A glutamate set in a helix, with nonpolar side chains nearby, is the most distinctive residue of the site considered here on a bacterial DNA repair protein. The binder is an antibody Fv, numbered sequentially along each chain. All structures and binding outcomes are computed predictions, not experimental measurements.

Target sequence: MAYNIDKKLKELQFERKQVLQHLMQLDESIRTLKQAIRLLQEERDIIEHNTSTFTYRRKYKLFKGKIRKYIVQIMRETPYKSFTIAEITRCIFDIEENTDKPSDKHLDSVRKQLNEFHKRGWVTRTELKRGEVYWQWKI

Starting design: VH: QVQLVQSGAEVKKPGSSVKVSCKASGGSFDTYSIHWVRQAPGQGLEWIGRIFAFLGITNYNQKFKGRATITADKSTSTAYMELSSLRSEDTAVYYCARLSQTYGPYFAYWGQGTLVTVSS VL: QIQLTQSPSSLSASVGDRVTITCSASSSVKYIYWYQQKPGKAPKAWIYYTDELVSGVPSRFSGSGSGTDYTLTISSLQPEDFATYYCQQQSGTLRTFGGGTKVEIK

This is the structural model for those sequences.
Amino acid sequence: MAYNIDKKLKELQFERKQVLQHLMQLDESIRTLKQAIRLLQEERDIIEHNTSTFTYRRKYKLFKGKIRKYIVQIMRETPYKSFTIAEITRCIFDIEENTDKPSDKHLDSVRKQLNEFHKRGWVTRTELKRGEVYWQWKI
Amino acid sequence: QVQLVQSGAEVKKPGSSVKVSCKASGGSFDTYSIHWVRQAPGQGLEWIGRIFAFLGITNYNQKFKGRATITADKSTSTAYMELSSLRSEDTAVYYCARLSQTYGPYFAYWGQGTLVTVSS
Amino acid sequence: QIQLTQSPSSLSASVGDRVTITCSASSSVKYIYWYQQKPGKAPKAWIYYTDELVSGVPSRFSGSGSGTDYTLTISSLQPEDFATYYCQQQSGTLRTFGGGTKVEIK
């Protein structure tokens, strides 16, 4: 069986590049955290901060989990129900036990995913009146 | 319009269990948490726990962990709260409540309450 | 676990009075929710996210505060406002209520 060594090499080179980029991000975070520790030691109250906010997982800062998975779980399990973006966002916040007020970025993130589902034919979009948009899982 | 209708008052002996029901109507039962809150006579409110029936997720106040069991039957849109090893201090009105759908995580809808009396 | 201490536990006031109820948390919370309860009835949501009125709540009610100290204020007390008011916080899954403040007619 012929084996494509060139393809394998390119795949490994791409993976190495991704790991190096992640390492650079970690180094920057460590440097920033060291500076924060020095500032805290200069007669300031000890701040209750979770260092996880400086990790590579910052790409999920709006939501803990993948909103695509949440939206599918919420809508496909209740295909007879129509949802607004606010309702879906509230369900996700309840699942994640998030006590914050949903921001426009949270709502926009959900809206973008619903638009993608609609483009793929997975959901229907109905506008009953100006600004009142409902989404439903397409059976 | 969302309505929560609870089962009737109960009188129980110490050491027994009680199971209170909460039937939801007028909205989707599956996509909202049902919470349980109790109030002893002349006292304040105390959160027991919740169920998110759609995903089967439950959370309990540690005070009741091991004694309280919250379940749901999606086919009847009914949540249940069972409290075991009853004591006289468990005498209270037990409420089910549901969060607001859109505005915030506050209890917008409440059942009428179920009085559970624990006496010898 | 975060404890909420309401003050006063009860108060007597006349129609038209300005009433202030406090809710102090044992550690910092982000939002306080307020509930009104009349005798023999379930609580009603009143204020959410610290300062937002639930639909139908009169504008004489307001909420404020941050960190550990929160207030509910009635600018001009009306006969229908005589009730017990509870504050509530949520930290993760755990919800706790204050002990309540009973507002009575003088």

## Candidate 1: light Y31S

Light Y31S replaces a CDR-L1 tyrosine with serine. The starting design has no reliable placement on the target, so its contacts are unknown. Checked in silico, the mutation looks like a downgrade. The pose remains uncertain, and any role for the lost ring is conjecture.

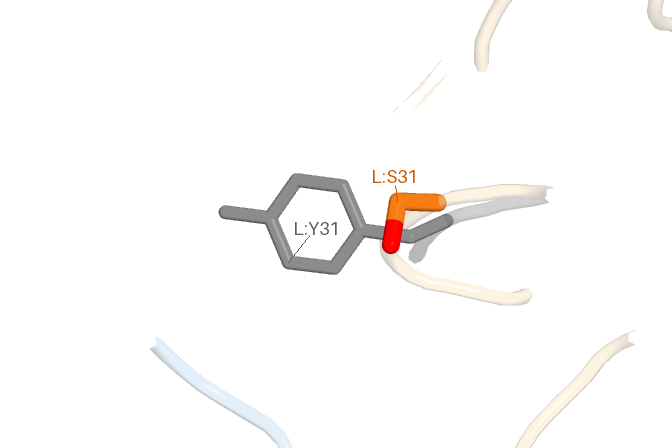
Light Y31S is overlaid with the old side chain gray and the new orange; target residues, blue elsewhere, are too distant to draw. These views use one predicted model apiece and draw its polar contacts as dashes; the text counts only contacts that most of the models share.

## Candidate 2: light Y33L

Light Y33L exchanges another CDR-L1 tyrosine, also without known partners, for leucine. As modeled, it appears to impair binding. No dependable pose emerges, but hydrophobicity alone seems insufficient to replace this tyrosine.

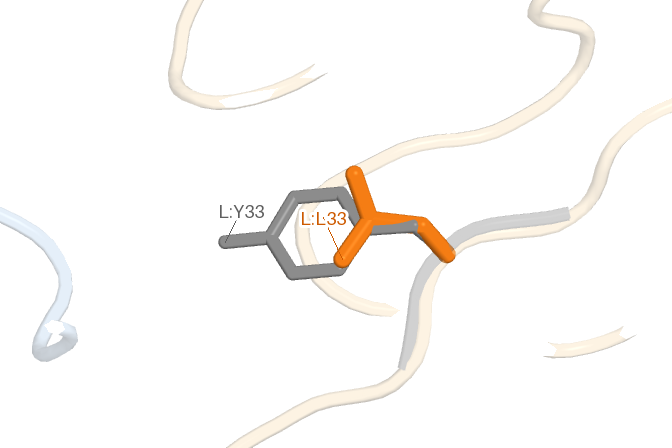
Light Y33L is overlaid, with no target residue near enough to draw.

## Candidate 3: heavy R50L+F54W+P105T

Heavy R50L+F54W+P105T removes a charge and enlarges a ring in CDR-H2, and replaces a CDR-H3 proline. The original contacts are undefined. In this variant, predicted recognition is poorer than in the starting design. The complex stays unresolved, and no single mutation can be blamed.

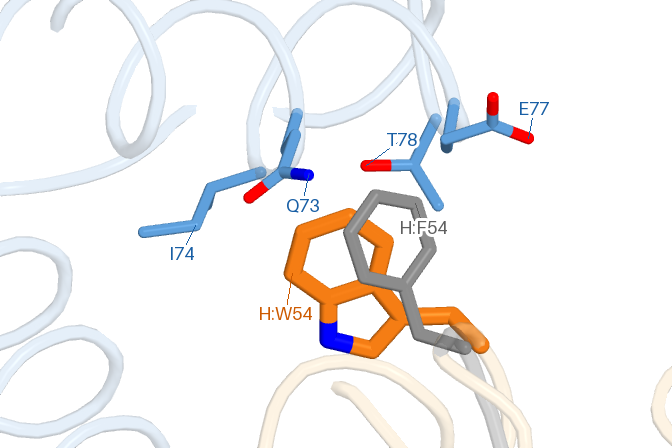
Heavy F54W appears with target Gln73, Ile74, Glu77 and Thr78.

## Candidate 4: light E52Y

Light E52Y puts a neutral aromatic in place of a CDR-L2 glutamate whose partners are unassigned. With it, the modeled Fv may well bind less avidly. Either lost charge or added bulk could matter; the pose is too uncertain to tell.

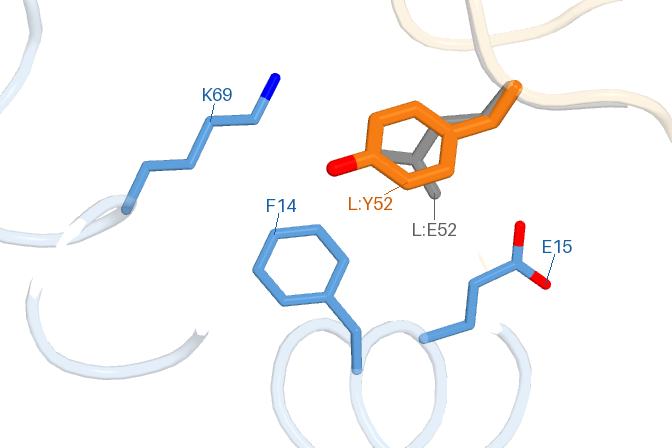
Light E52Y is overlaid beside target Phe14, Glu15 and Lys69.

## Candidate 5: heavy Y103V

Heavy Y103V swaps a CDR-H3 tyrosine of unknown contacts for valine. If it is made, predicted binding is likely to be poorer. A short, β-branched residue might alter the loop, though no trustworthy pose supports this.

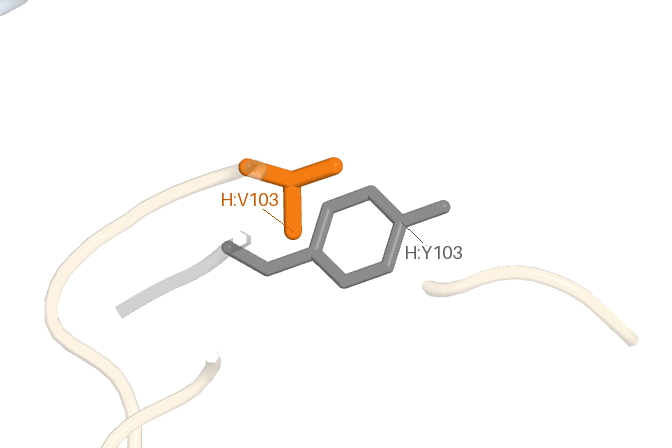
Heavy Y103V appears with no target residue in drawing range.

## Candidate 6: light Y49M

Light Y49M substitutes flexible methionine for a CDR-L2 tyrosine with no established partner. Computed binding strength seems lower than for the starting design, which remains the best design so far. Placement is still unreliable, so a need for the ring or hydroxyl is only an inference.

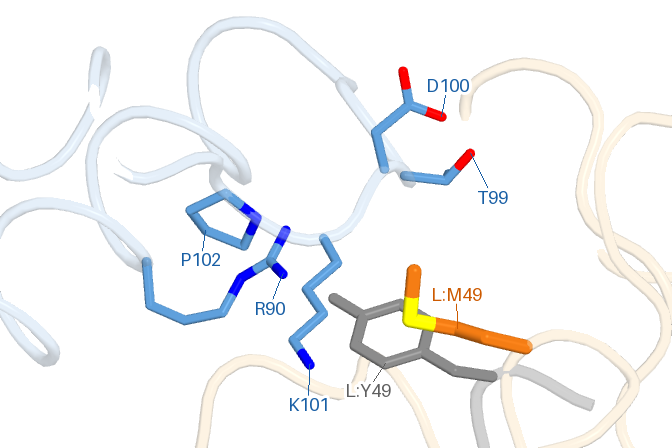
Light Y49M appears with target Arg90, Thr99, Asp100, Lys101 and Pro102.

## Candidate 7: heavy T31I

Heavy T31I turns a CDR-H1 threonine, its contacts undefined, into isoleucine. Checked in silico, this looks like a large upgrade, and it is carried forward.

The Fv now has a credible pose, in which heavy Ile31 rests against target Ile74, Glu77, Thr78, Lys81 and Phe83. Isoleucine keeps threonine's β-branch but offers more hydrocarbon and no hydroxyl. It probably anchors the loop by covering a patch of nonpolar residues and the aliphatic parts of their polar neighbors.

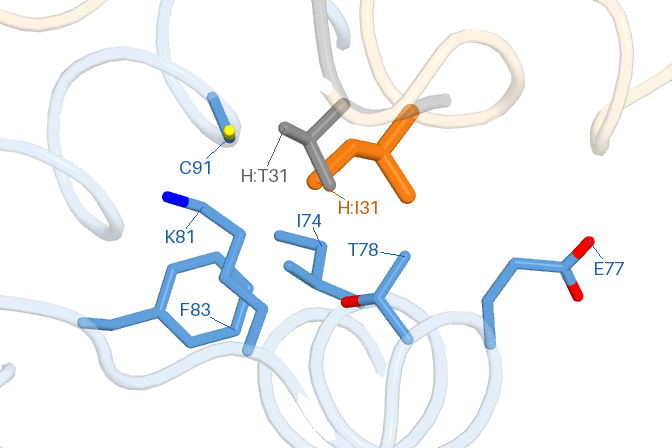
Heavy T31I appears with target Ile74, Glu77, Thr78, Lys81 and Phe83.

## Candidate 8: heavy D30S

Heavy D30S changes the adjacent CDR-H1 aspartate, which lies against target Glu77, carboxylate near carboxylate. The modeled mutation appears to enhance binding and is retained. Heavy Ser30 keeps the contact and forms a hydrogen bond to that glutamate. The gain plausibly comes from replacing a repelling charge with a small, neutral donor.

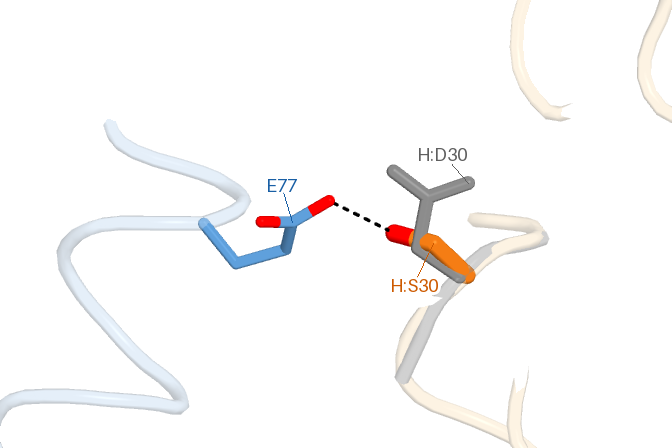
Heavy D30S appears with target Glu77.

## Candidate 9: light L94Y

Light L94Y enlarges a CDR-L3 leucine that makes no persistent target contact. Predicted recognition is about equal to that of the best design so far, and leucine stays. The tyrosine also fails to engage the target, which probably explains the indifference.

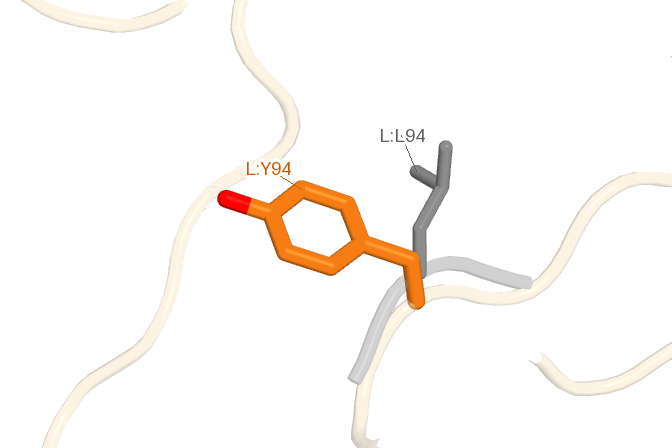
Light L94Y is overlaid, with no target residue close enough to show.

## Candidate 10: heavy T102A+P105D and light Y33A

This candidate combines heavy T102A+P105D with light Y33A. In CDR-H3, heavy Thr102 lies against target Ala86 and Glu87, and heavy Pro105 grazes target Arg90; light Tyr33 just reaches target Thr99. With these mutations, the modeled Fv may well bind less avidly, and none is kept.

Heavy Asp105 gains a salt bridge to target Arg90, and heavy Asn59 a hydrogen bond to target Glu97. However, heavy Ala102 only brushes target Glu87, and light Ala33 loses contact. Heavy Tyr32 and Phe54 leave target Cys91 and Ile95, respectively, and light Tyr49 loses its hydrogen bond to the target Asp100 backbone. Lost packing may outweigh the new polar contacts, though the mutations' effects cannot be separated.

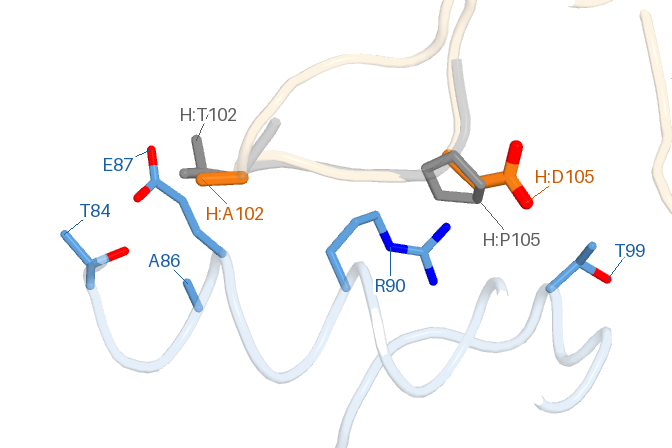
Heavy T102A+P105D is overlaid beside target Thr84, Ala86, Glu87, Arg90 and Thr99.

## Candidate 11: heavy I31Y+F52M and light Q90N

Here heavy I31Y+F52M accompanies light Q90N. Heavy Ile31 contacts target Ile74, Glu77, Thr78 and Phe83; heavy Phe52, in CDR-H2, covers target Asp94 and Ile95; light Gln90, in CDR-L3, meets target Thr99. If these mutations are made, predicted binding is likely to be far poorer, so they are dropped.

Heavy Tyr31 hydrogen-bonds to the target Gln73 backbone but gives up target Thr78 and Phe83. Heavy Met52 retains only target Ile95, while light Asn90 adds a backbone hydrogen bond to target Thr99. Heavy Phe54 parts from target Ile74 and Ile95, and heavy Lys74 loses its salt bridge to target Glu77. New polar bonds from heavy Ser33 and Arg50 to target Asp94 apparently cannot offset the disturbed packing.

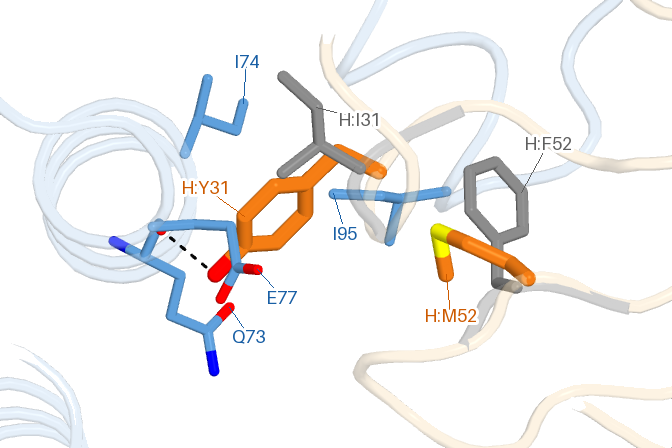
Heavy I31Y+F52M is overlaid beside target Gln73, Ile74, Glu77 and Ile95.

## Candidate 12: heavy I31Y+Y32F+F52N

Heavy I31Y+Y32F+F52N alters Ile31 and Phe52 again, from the same contacts, along with heavy Tyr32, which touches target Cys91. Computed binding strength seems far lower than for the best design so far, which stands.

The pose shifts. Heavy Phe32 keeps its contact, and heavy Asn52 trades packing for a hydrogen bond to the target Asp94 backbone. Heavy Tyr31 again misses target Thr78 and Phe83, heavy Phe54 leaves target Ile74 and Glu77, and the heavy Lys74 salt bridge breaks. Both I31Y candidates suggest that tyrosine fits the isoleucine's niche poorly, but neither isolates it.

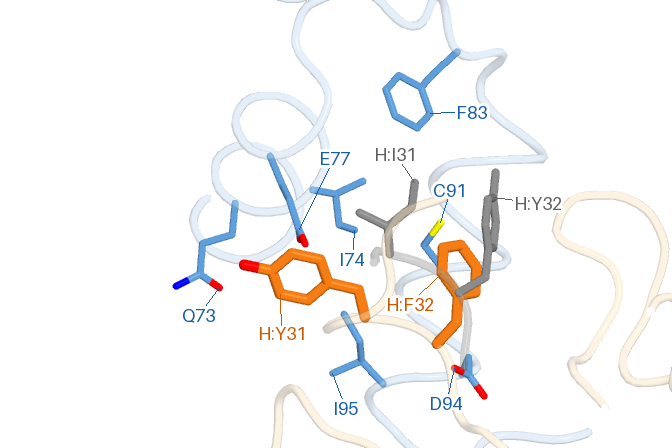
Heavy I31Y+Y32F appears with target Gln73, Ile74, Glu77, Phe83, Cys91 and Ile95.

## Candidate 13: light Q90R

Light Q90R introduces a positive charge where glutamine touches target Thr99. Checked in silico, it looks neutral and is not adopted. The arginine preserves that contact but approaches the like-charged target Arg90, and light Tyr49 loses its bond to the target Asp100 backbone. These contacts do not explain why no penalty follows.

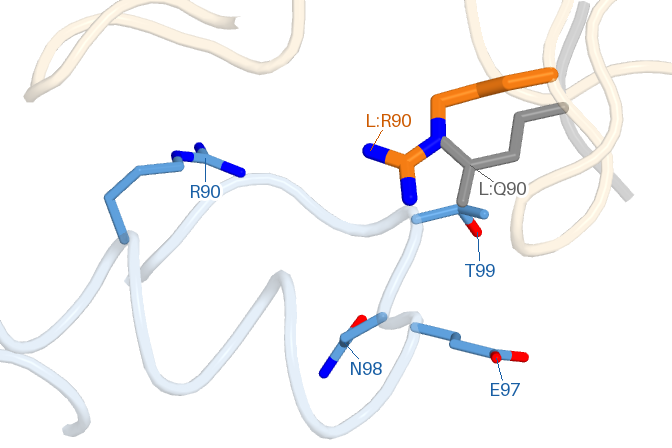
Light Q90R appears with target Arg90, Glu97, Asn98 and Thr99.

## Candidate 14: heavy F52I+T58I+Q101A

Heavy F52I+T58I+Q101A spans CDR-H2 and CDR-H3. Heavy Phe52 covers target Asp94 and Ile95, heavy Thr58 has no lasting contact, and heavy Gln101 skims target Lys81, Ala86, Glu87 and Arg90. The modeled combination appears to enhance binding, and all three mutations are carried forward.

Heavy Ile52 holds target Ile95, heavy Ile58 stays off the target, and heavy Ala101 keeps its faint contacts except target Lys81. Heavy Pro105 now settles against target Arg90, although heavy Tyr32 leaves target Cys91 and light Tyr49 loses its bond to target Asp100. Smaller side chains at heavy 52 and 101 may let the loops seat better, but credit cannot be assigned individually.

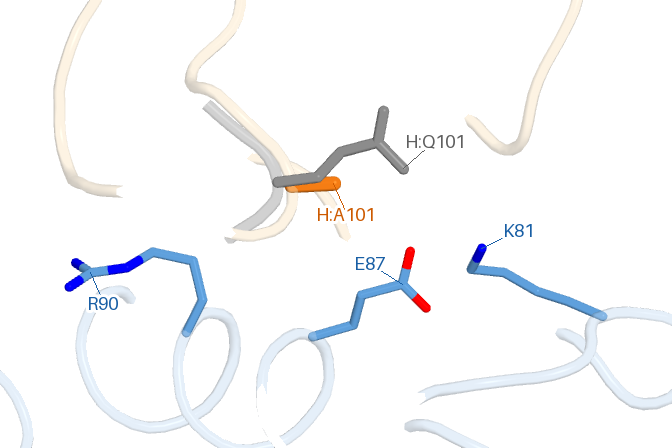
Heavy Q101A appears with target Lys81, Glu87 and Arg90.

## Candidate 15: heavy P105Y

Heavy P105Y replaces the proline resting on target Arg90. In this variant, predicted recognition is poorer than in the best design so far, so proline stays.

Heavy Tyr105 contacts target Arg90, Asp94 and Thr99 and hydrogen-bonds to the aspartate, which heavy Ser33 and Arg50 also newly engage through a hydrogen bond and a salt bridge. Added contacts do not account for the decline; proline's backbone constraint may be what CDR-H3 needs.

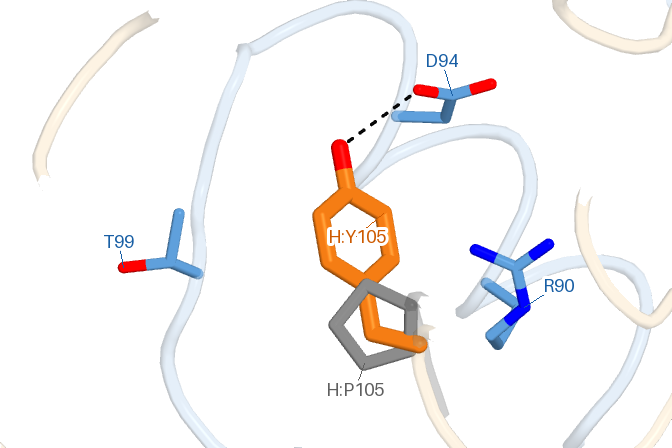
Heavy P105Y appears with target Arg90, Asp94 and Thr99.

## Candidate 16: heavy R50Y

Heavy R50Y replaces a CDR-H2 arginine that forms a salt bridge with target Glu97 and a hydrogen bond to the target Asp94 backbone. With it, the modeled Fv may well bind much as before, and arginine is kept. Heavy Tyr50 hydrogen-bonds to target Glu97, which may compensate for the lost interactions.

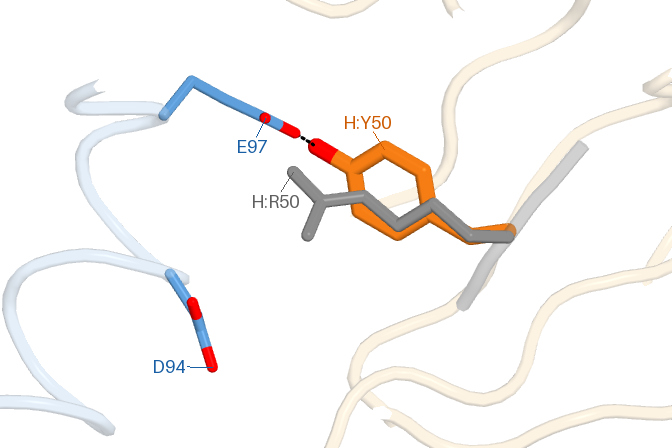
Heavy R50Y appears with target Asp94 and Glu97.

## Final design and target preferences

The best design overall is candidate 14, carrying heavy D30S+T31I+F52I+T58I+Q101A and an unchanged light chain. It is predicted to bind far better than the start, through a confidently modeled interface.

Final sequence: VH: QVQLVQSGAEVKKPGSSVKVSCKASGGSFSIYSIHWVRQAPGQGLEWIGRIIAFLGIINYNQKFKGRATITADKSTSTAYMELSSLRSEDTAVYYCARLSATYGPYFAYWGQGTLVTVSS VL: QIQLTQSPSSLSASVGDRVTITCSASSSVKYIYWYQQKPGKAPKAWIYYTDELVSGVPSRFSGSGSGTDYTLTISSLQPEDFATYYCQQQSGTLRTFGGGTKVEIK

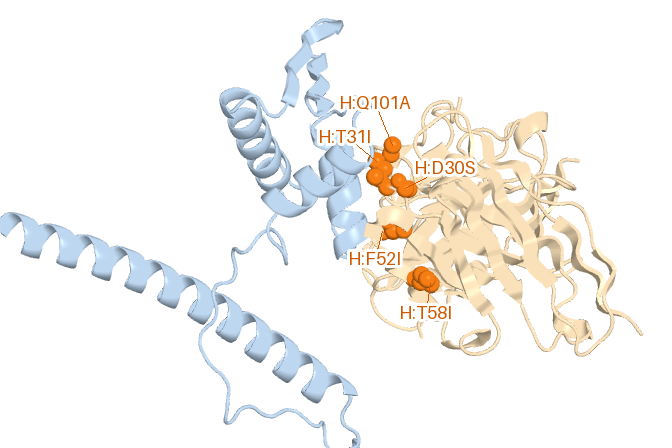
The final complex shows the target pale blue, the binder pale orange and the mutated side chains as orange spheres.

The predictions favor nonpolar packing on the target helices, bordered by complementary polar groups. Heavy 31 suits a branched aliphatic against target Ile74 and Phe83, while hydrophobic heavy Ile52, Phe54 and Leu55 gather on target Ile95. Target Glu77 favors a neutral donor at heavy 30 and pairs with heavy framework Lys74. Target Glu97 accepts either arginine or tyrosine at heavy 50, and proline is preferred at heavy 105, beside target Arg90.

In the light chain, Lys30 and Glu52 form salt bridges with target Asp100 and Lys101, respectively. Light Tyr31 and Tyr49 lie along the same target loop, the latter hydrogen-bonding to target Arg90.

The predictions disfavor an acid at heavy 30, threonine or probably a bulky aromatic at heavy 31, and the tested replacements of light Tyr31, Tyr33, Tyr49 and Glu52 and heavy Tyr103. They also argue against adding polar bonds at the expense of nonpolar packing or the CDR-H3 proline.